Designing a Minibinder for an ASCH Domain-Containing Protein

How can a small protein cover a surface that is oily in some places and charged in others? This site, on an ASCH domain-containing protein from Vagococcus acidifermentans, is largely helical and mixes leucine, methionine and tryptophan with acidic and basic side chains. A binder must shield the former from water without stranding the latter.

The target sequence is: MCGLHMAFCRLIGGGGKENHTLLWYTRLHTDMEVCKMSQTIDKYWRSFCQSKGMPAGTAYSAFAFGDSAEMADRLGQLVLSGKKTGTSGAYDHYAEEPLPEKGDYQIVLNSQGEPLCVIQNTDVDILPFREITARHAEKEGEGDLSLTYWRNTHWHFFSKYHTLELEKEFTEDDLVVFETFVVVYPTTV

The starting binder, 66 residues with two helices joined by a loop, is: LSEEQERQLDELDAILEEHQAKIDEIYEEMRRAGRPSPSEEQTKEVDEHLAVMMVAILMMIDILSQ

This is the structural model for those sequences.
């Protein structure tokens, strides 16, 4: 237990000046946690780059799968186990952002922002939703791996995004960006 | 609180705002560069600002706890 926490406890129940100071304590704690997480991600990336003889300045992104802590942990483990080798997004989500490309590196994070692995894109397909195949659904690695499951789940997510963010309907003709990837770090099986 | 104590708290608050703004700027620079984390040099700067902020908060608490 650090001295800052003990000092924080002395102010609980105080007036406006004490409450303002407690807000600064909370903000400092948040900044320290963000800094710790950022150092962890940066250190992990540098370890990967060193293992491959790559420049540490090589471009990458870091993300957690899904829209919840539970999904992030579950889907991240599917990637580690080799059951999940693909991910999909709505083309219109990228709008003015660069599309993913073959060769792109990404750090997969768990629900606590900790690195699980590095993946690298081996292929990127852009195709209408109606053209997603059973093989794409298997790569996505979710549920029972069926195309029916994939279509139901992704219709829900893409329709919600289109309605809420783009104010339009998602249709069978709308494009999906499908990334295929492999785990490149750690290198052991 | 004395008038001097209130002045001291205002000074510490200004220090906290200054260093928080510098931390926020570092993370904004990181985002503009398309980086998911600060560089090693940026991280060292953030750590230095956090250290100053921690001392300032402890001083504020000391003044308020008498």
């Amino acid at each position: 237990m650090c001295g800052l926490h003990m000092a924080f406890c002395r102010l609980i129940g105080g007036g406006g000046k004490e409450n303002h100071t407690l807000l600064w304590y909370t903000r400092l704690h948040t900044d320290m946690e963000v800094c710790k997480m950022s150092q962890t991600i940066d250190k992990y990336w540098r370890s990967f780059c060193q293992s491959k003889g790559m420049p540490a300045g090589t471009a990458y992104s870091a993300f957690a799968f899904g829209d919840s802590a539970e999904m992030a942990d579950r889907l991240g483990q599917l990637v580690l186990s080799g059951k999940k080798t693909g991910t999909s997004g709505a083309y219109d989500h990228y709008a003015e952002e660069p599309l993913p490309e073959k060769g792109d590196y990404q750090i997969v994070l768990n629900s606590q922002g900790e690195p699980l692995c590095v993946i690298q894109n081996t292929d990127v397909d852009i195709l209408p939703f109606r053209e997603i195949t059973a093989r794409h659904a298997e790569k996505e690695g979710e549920g029972d791996l069926s195309l029916t499951y994939w279509r139901n789940t992704h219709w829900h997510f893409f329709s919600k995004y289109h309605t809420l963010e783009l104010e339009k309907e998602f249709t069978e003709d709308d494009l999906v960006v499908f990334e295929t990837f492999v785990v490149v770090y750690p290198t052991t099986v | 609180l004395s008038e001097e104590q209130e002045r001291q708290l205002d000074e510490l608050d200004a220090i906290l705002e200054e260093h928080q703004a510098k931390i926020d700027e570092i993370y904004e620079e990181m985002r503009r560069a398309g980086r998911p984390s600060p560089s090693e040099e940026q991280t060292k700067e953030v750590d230095e600002h956090l250290a100053v902020m921690m001392v300032a908060i402890l001083m504020m608490i000391d003044i308020l706890s008498q």

All structures and binding effects here come from computational prediction, not from measurement. Substitutions always refer to the binder, and each design is built on and compared with the best design so far, initially the starting one.

1. What does Q20→F do in the first helix, where glutamine lies against target W24 and R27 and hydrogen-bonds to target D31? Predicted affinity falls, and the substitution is set aside. Phenylalanine still touches W24 and R27 but cannot form the hydrogen bond, a loss that the ring apparently does not repay here.

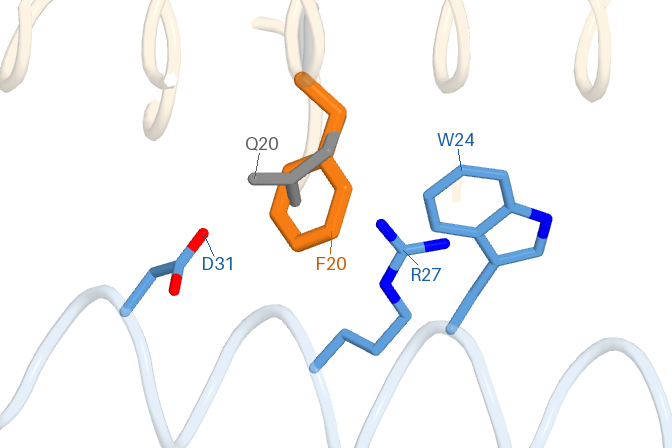
Q20→F beside target W24, R27 and D31, with the old side chain gray, the new one orange and target residues blue. Only one of the repeated predictions is pictured each time, with dashes for its possible hydrogen bonds; some don't hold up in repeat predictions, and the text doesn't count them.

2. How does P38→L/M54→K fare, given that the loop proline touches target S38 and the second-helix methionine meets target L4 and L28? The pair is predicted to diminish binding sharply and is dropped. No reliable bound structure emerges. Lysine may sit poorly beside these leucines, but its effect cannot be separated from the loop change.

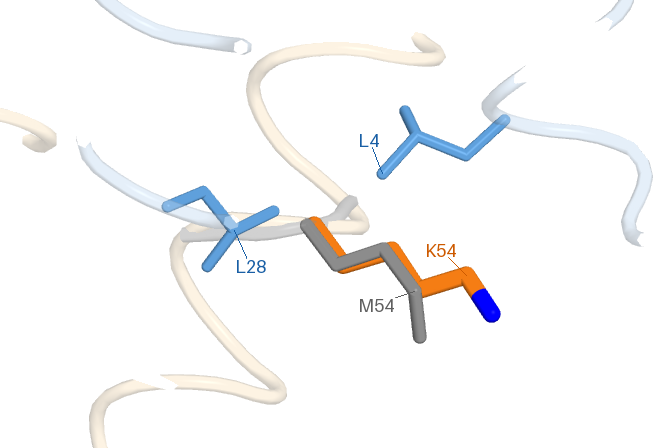
M54→K near target L4 and L28, with the variant laid onto the earlier design's pose.

3. What happens with Q20→F/S37→A, which replaces that same glutamine and a loop serine that touches target S38 and hydrogen-bonds to target Y60? Predicted affinity holds about level, so the starting design stays. F20 again lacks the bond to D31, while A37 gives up Y60 and nestles against target S38, I41 and D42. Since Q20→F alone is unfavorable, alanine seems to offset its cost.

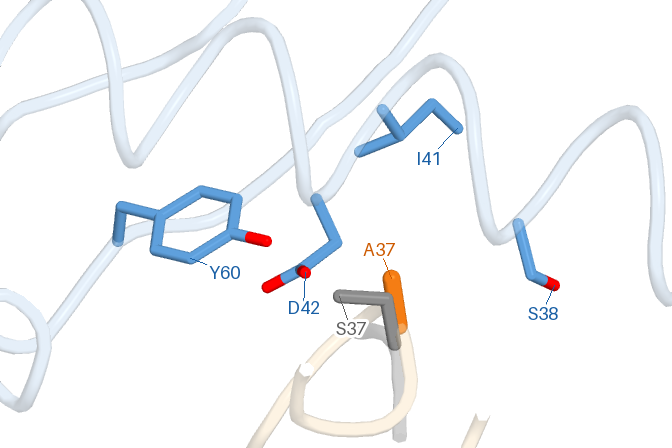
S37→A among target S38, I41, D42 and Y60.

4. What about D13→I, at a first-helix aspartate that hydrogen-bonds to target H20 and W24? It is predicted to be severely damaging and is discarded. The model cannot place this binder with confidence. Isoleucine has no side-chain oxygen to accept hydrogen bonds from the ring nitrogens, so a polar anchor is probably lost.

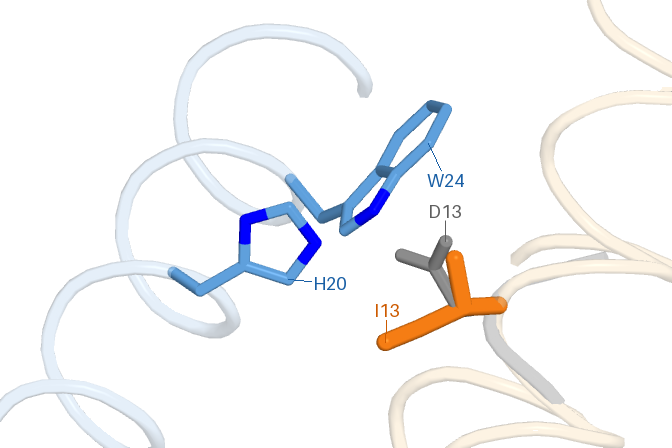
D13→I near target H20 and W24, with the variant superimposed on the earlier pose.

5. How does the interface respond to I61→Q, where a second-helix isoleucine rests on target A7 and L11? Predicted affinity falls steeply, and isoleucine stays. With no dependable complex to inspect, the likely explanation is that a polar amide sheds water here without finding good partners.

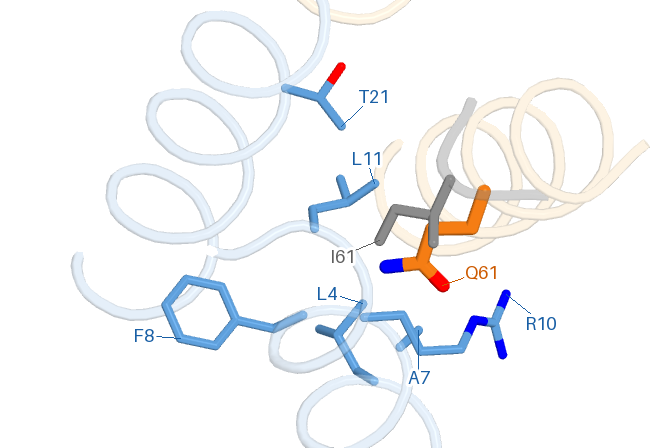
I61→Q overlaid on the earlier pose, among target L4, A7, F8, R10, L11 and T21.

6. What follows from L50→E, at a second-helix leucine surrounded by target L28, D31, M32 and C35? The substitution is predicted to diminish binding greatly and is rejected. The binding arrangement becomes uncertain. Glutamate would put a negative charge in a mostly nonpolar patch and close to D31, both plausible penalties.

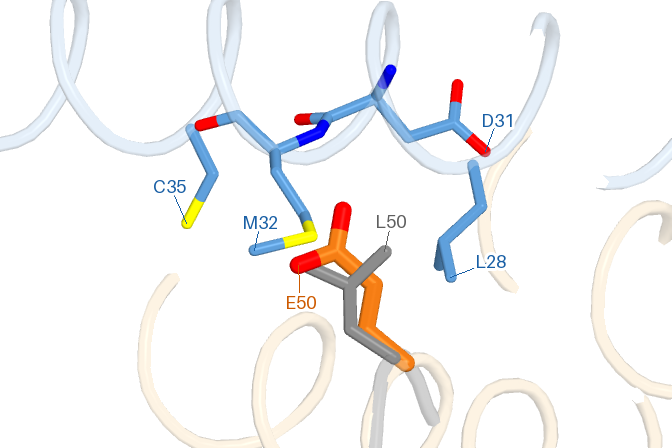
L50→E overlaid on the earlier pose, among target L28, D31, M32 and C35.

7. What does Q20→F/P38→L do, changing both the glutamine by target W24, R27 and D31 and the proline on target S38? It is predicted to boost binding greatly and becomes the best design so far. F20 now lies against all of the glutamine's partners, L38 forms a backbone hydrogen bond with target S38, and binder S37 reaches target I41 and D42. Unlike proline, leucine has a backbone NH and more freedom, which may let the loop settle. Q20→F alone is unfavorable, so P38→L makes the difference, though it may depend on F20.

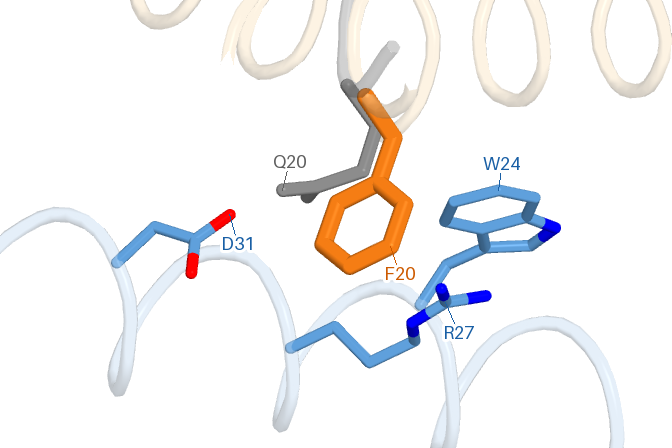
Q20→F in this design, beside target W24, R27 and D31.

8. What is the effect of P36→D/E40→R, when the loop proline lies on target Y60, S61 and A62 and the second-helix glutamate forms a salt bridge with target R46? Predicted affinity falls a long way, and neither is kept. D36 only grazes target A62 and F63, and R40 brings a positive charge close to R46. Lost packing and charge repulsion could each contribute.

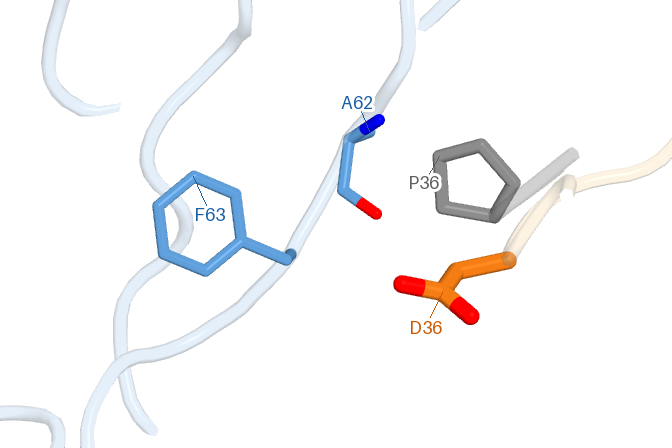
P36→D near target A62 and F63, with the old binder laid onto the new pose.

9. What comes of M54→E, at the methionine touching target L4 and L28? It is predicted to be tolerated, with no clear gain, so methionine stays. Glutamate keeps L28 and loses L4, suggesting that its carbon stem supplies enough packing. Charge alone is therefore an incomplete explanation for design 2, although both the sign and the binder background differ there.

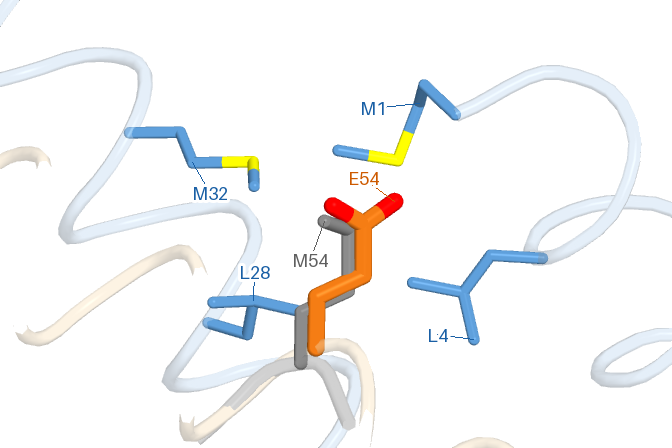
M54→E among target M1, L4, L28 and M32.

10. How does F20→K/P36→R fare, replacing the ring on target W24, R27 and D31 and the proline on target Y60, S61 and A62? The combination is predicted to be highly damaging and is not retained. No trustworthy pose results. Lysine might be repelled by R27, and arginine might loosen the loop, but neither is tested alone.

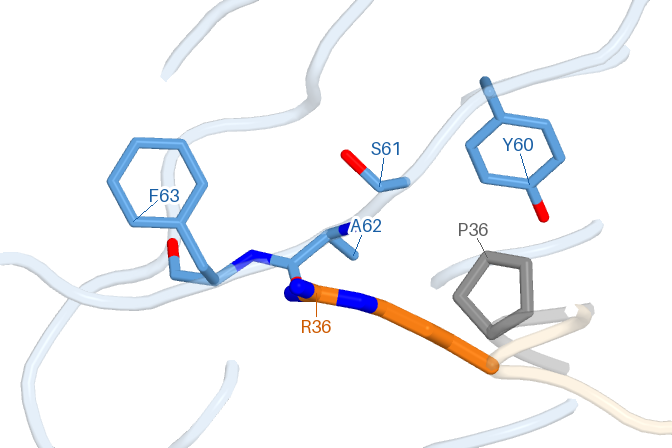
P36→R near target Y60, S61, A62 and F63, with the variant superimposed on the earlier pose.

11. What does T43→L change, at a second-helix threonine touching target Q39? Predicted affinity falls markedly, so threonine remains. Leucine still touches Q39, and the contacts do not explain the drop.

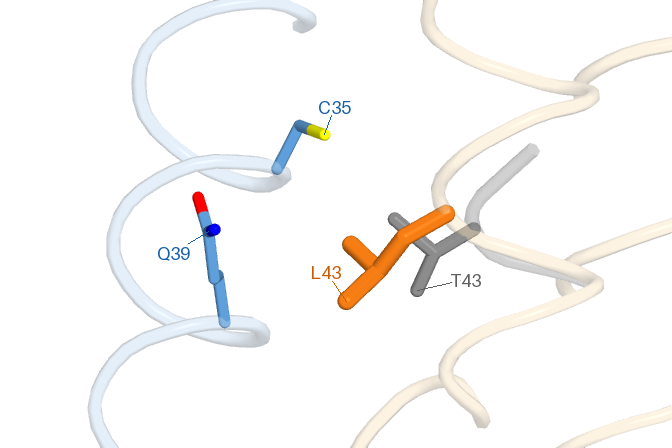
T43→L beside target C35 and Q39.

12. What about S37→A, now that the serine contacts target S38, I41 and D42 and hydrogen-bonds to target Y60? It is predicted to be advantageous and is carried forward in the best design so far. Alanine keeps the packing without the hydrogen bond, while binder R35 gains hydrogen bonds to the backbone of target A56 and G57. The smaller side chain may let the loop seat better, consistent with design 3.

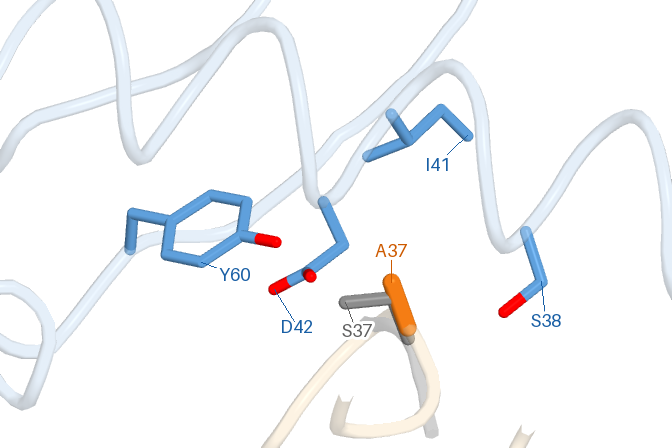
S37→A in this design, among target S38, I41, D42 and Y60.

13. What happens with S65→A, near the end of the second helix, where serine now only brushes target R10 and L11? Predicted affinity is essentially unchanged, and the substitution is not adopted. Alanine skims R10, and binder F20 loses touch with target D31. This position seems too peripheral for the hydroxyl to matter.

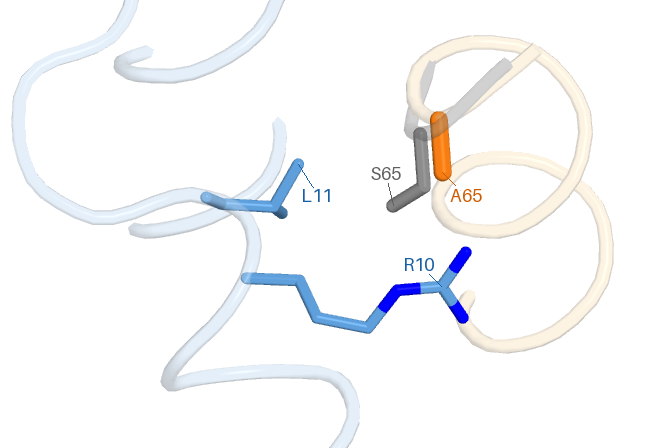
S65→A beside target R10 and L11.

14. How does E17→R/L58→I turn out, with the first-helix glutamate against target W24 and the second-helix leucine against target L4? It is predicted to diminish binding drastically and is left behind. The model finds no convincing complex. Either the charge reversal or isoleucine's branching near the backbone could be responsible.

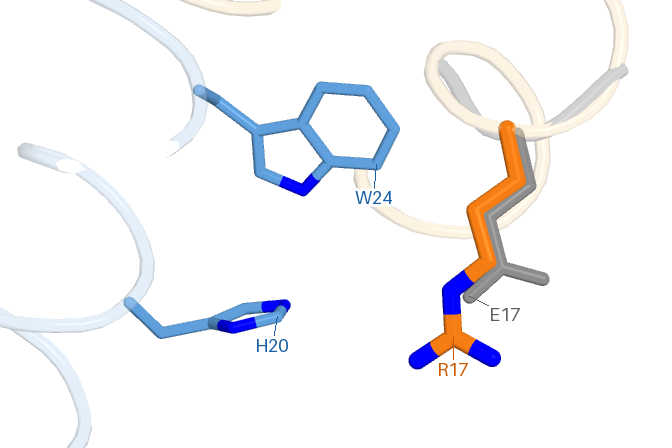
E17→R near target H20 and W24, with the variant overlaid on the earlier pose.

15. What does L64→Y do, where a second-helix leucine meets target L11, K17, E18 and T21? It is predicted to be tolerated without clear benefit, so leucine stays. Tyrosine lies on K17 and E18 and hydrogen-bonds to their backbone, but leaves L11 and T21, while binder M60 picks up T21. The gains and losses seem to cancel.

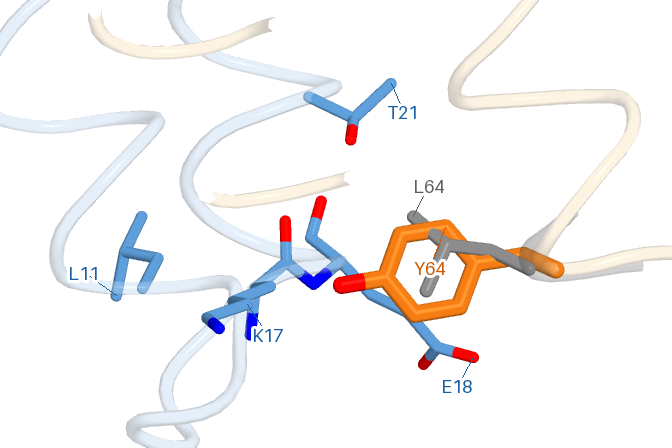
L64→Y among target L11, K17, E18 and T21.

The best design overall is design 12, which carries Q20→F/S37→A/P38→L and has a confidently modelled interface and far higher predicted affinity than the start.

Its sequence is: LSEEQERQLDELDAILEEHFAKIDEIYEEMRRAGRPALSEEQTKEVDEHLAVMMVAILMMIDILSQ

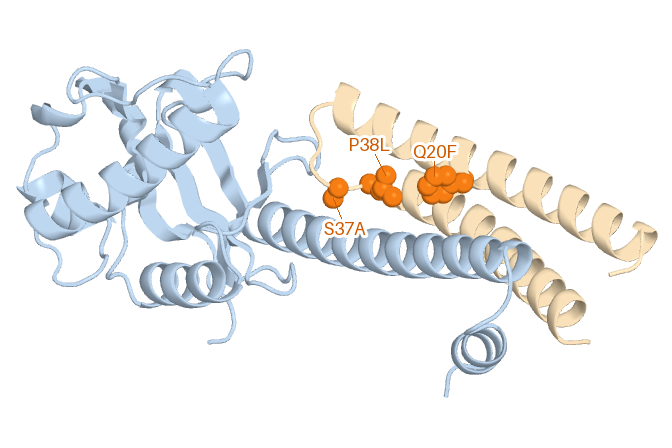
The final complex, with the target pale blue, the binder pale orange and side chains that differ from the start as orange spheres.

So what does this target want from a binder? The predictions favor nonpolar side chains at binder L50, against target L28 and M32, and at binder I61, against target A7 and L11, along with a hydrogen-bond acceptor at binder D13 for target H20 and W24. In the binder's loop they favor a small alanine at 37 and leucine in place of proline at 38, the latter together with F20 over target W24 and R27.

The predictions argue against a charge at binder position 50, a polar amide at 61, and leucine at 43. Binder E17, P36, L58 and E40, which pairs with target R46, are safest left alone, though their substitutions are tested only in pairs. Binder positions 54, 64 and 65 appear more forgiving, accepting glutamate, tyrosine and alanine respectively with little predicted change.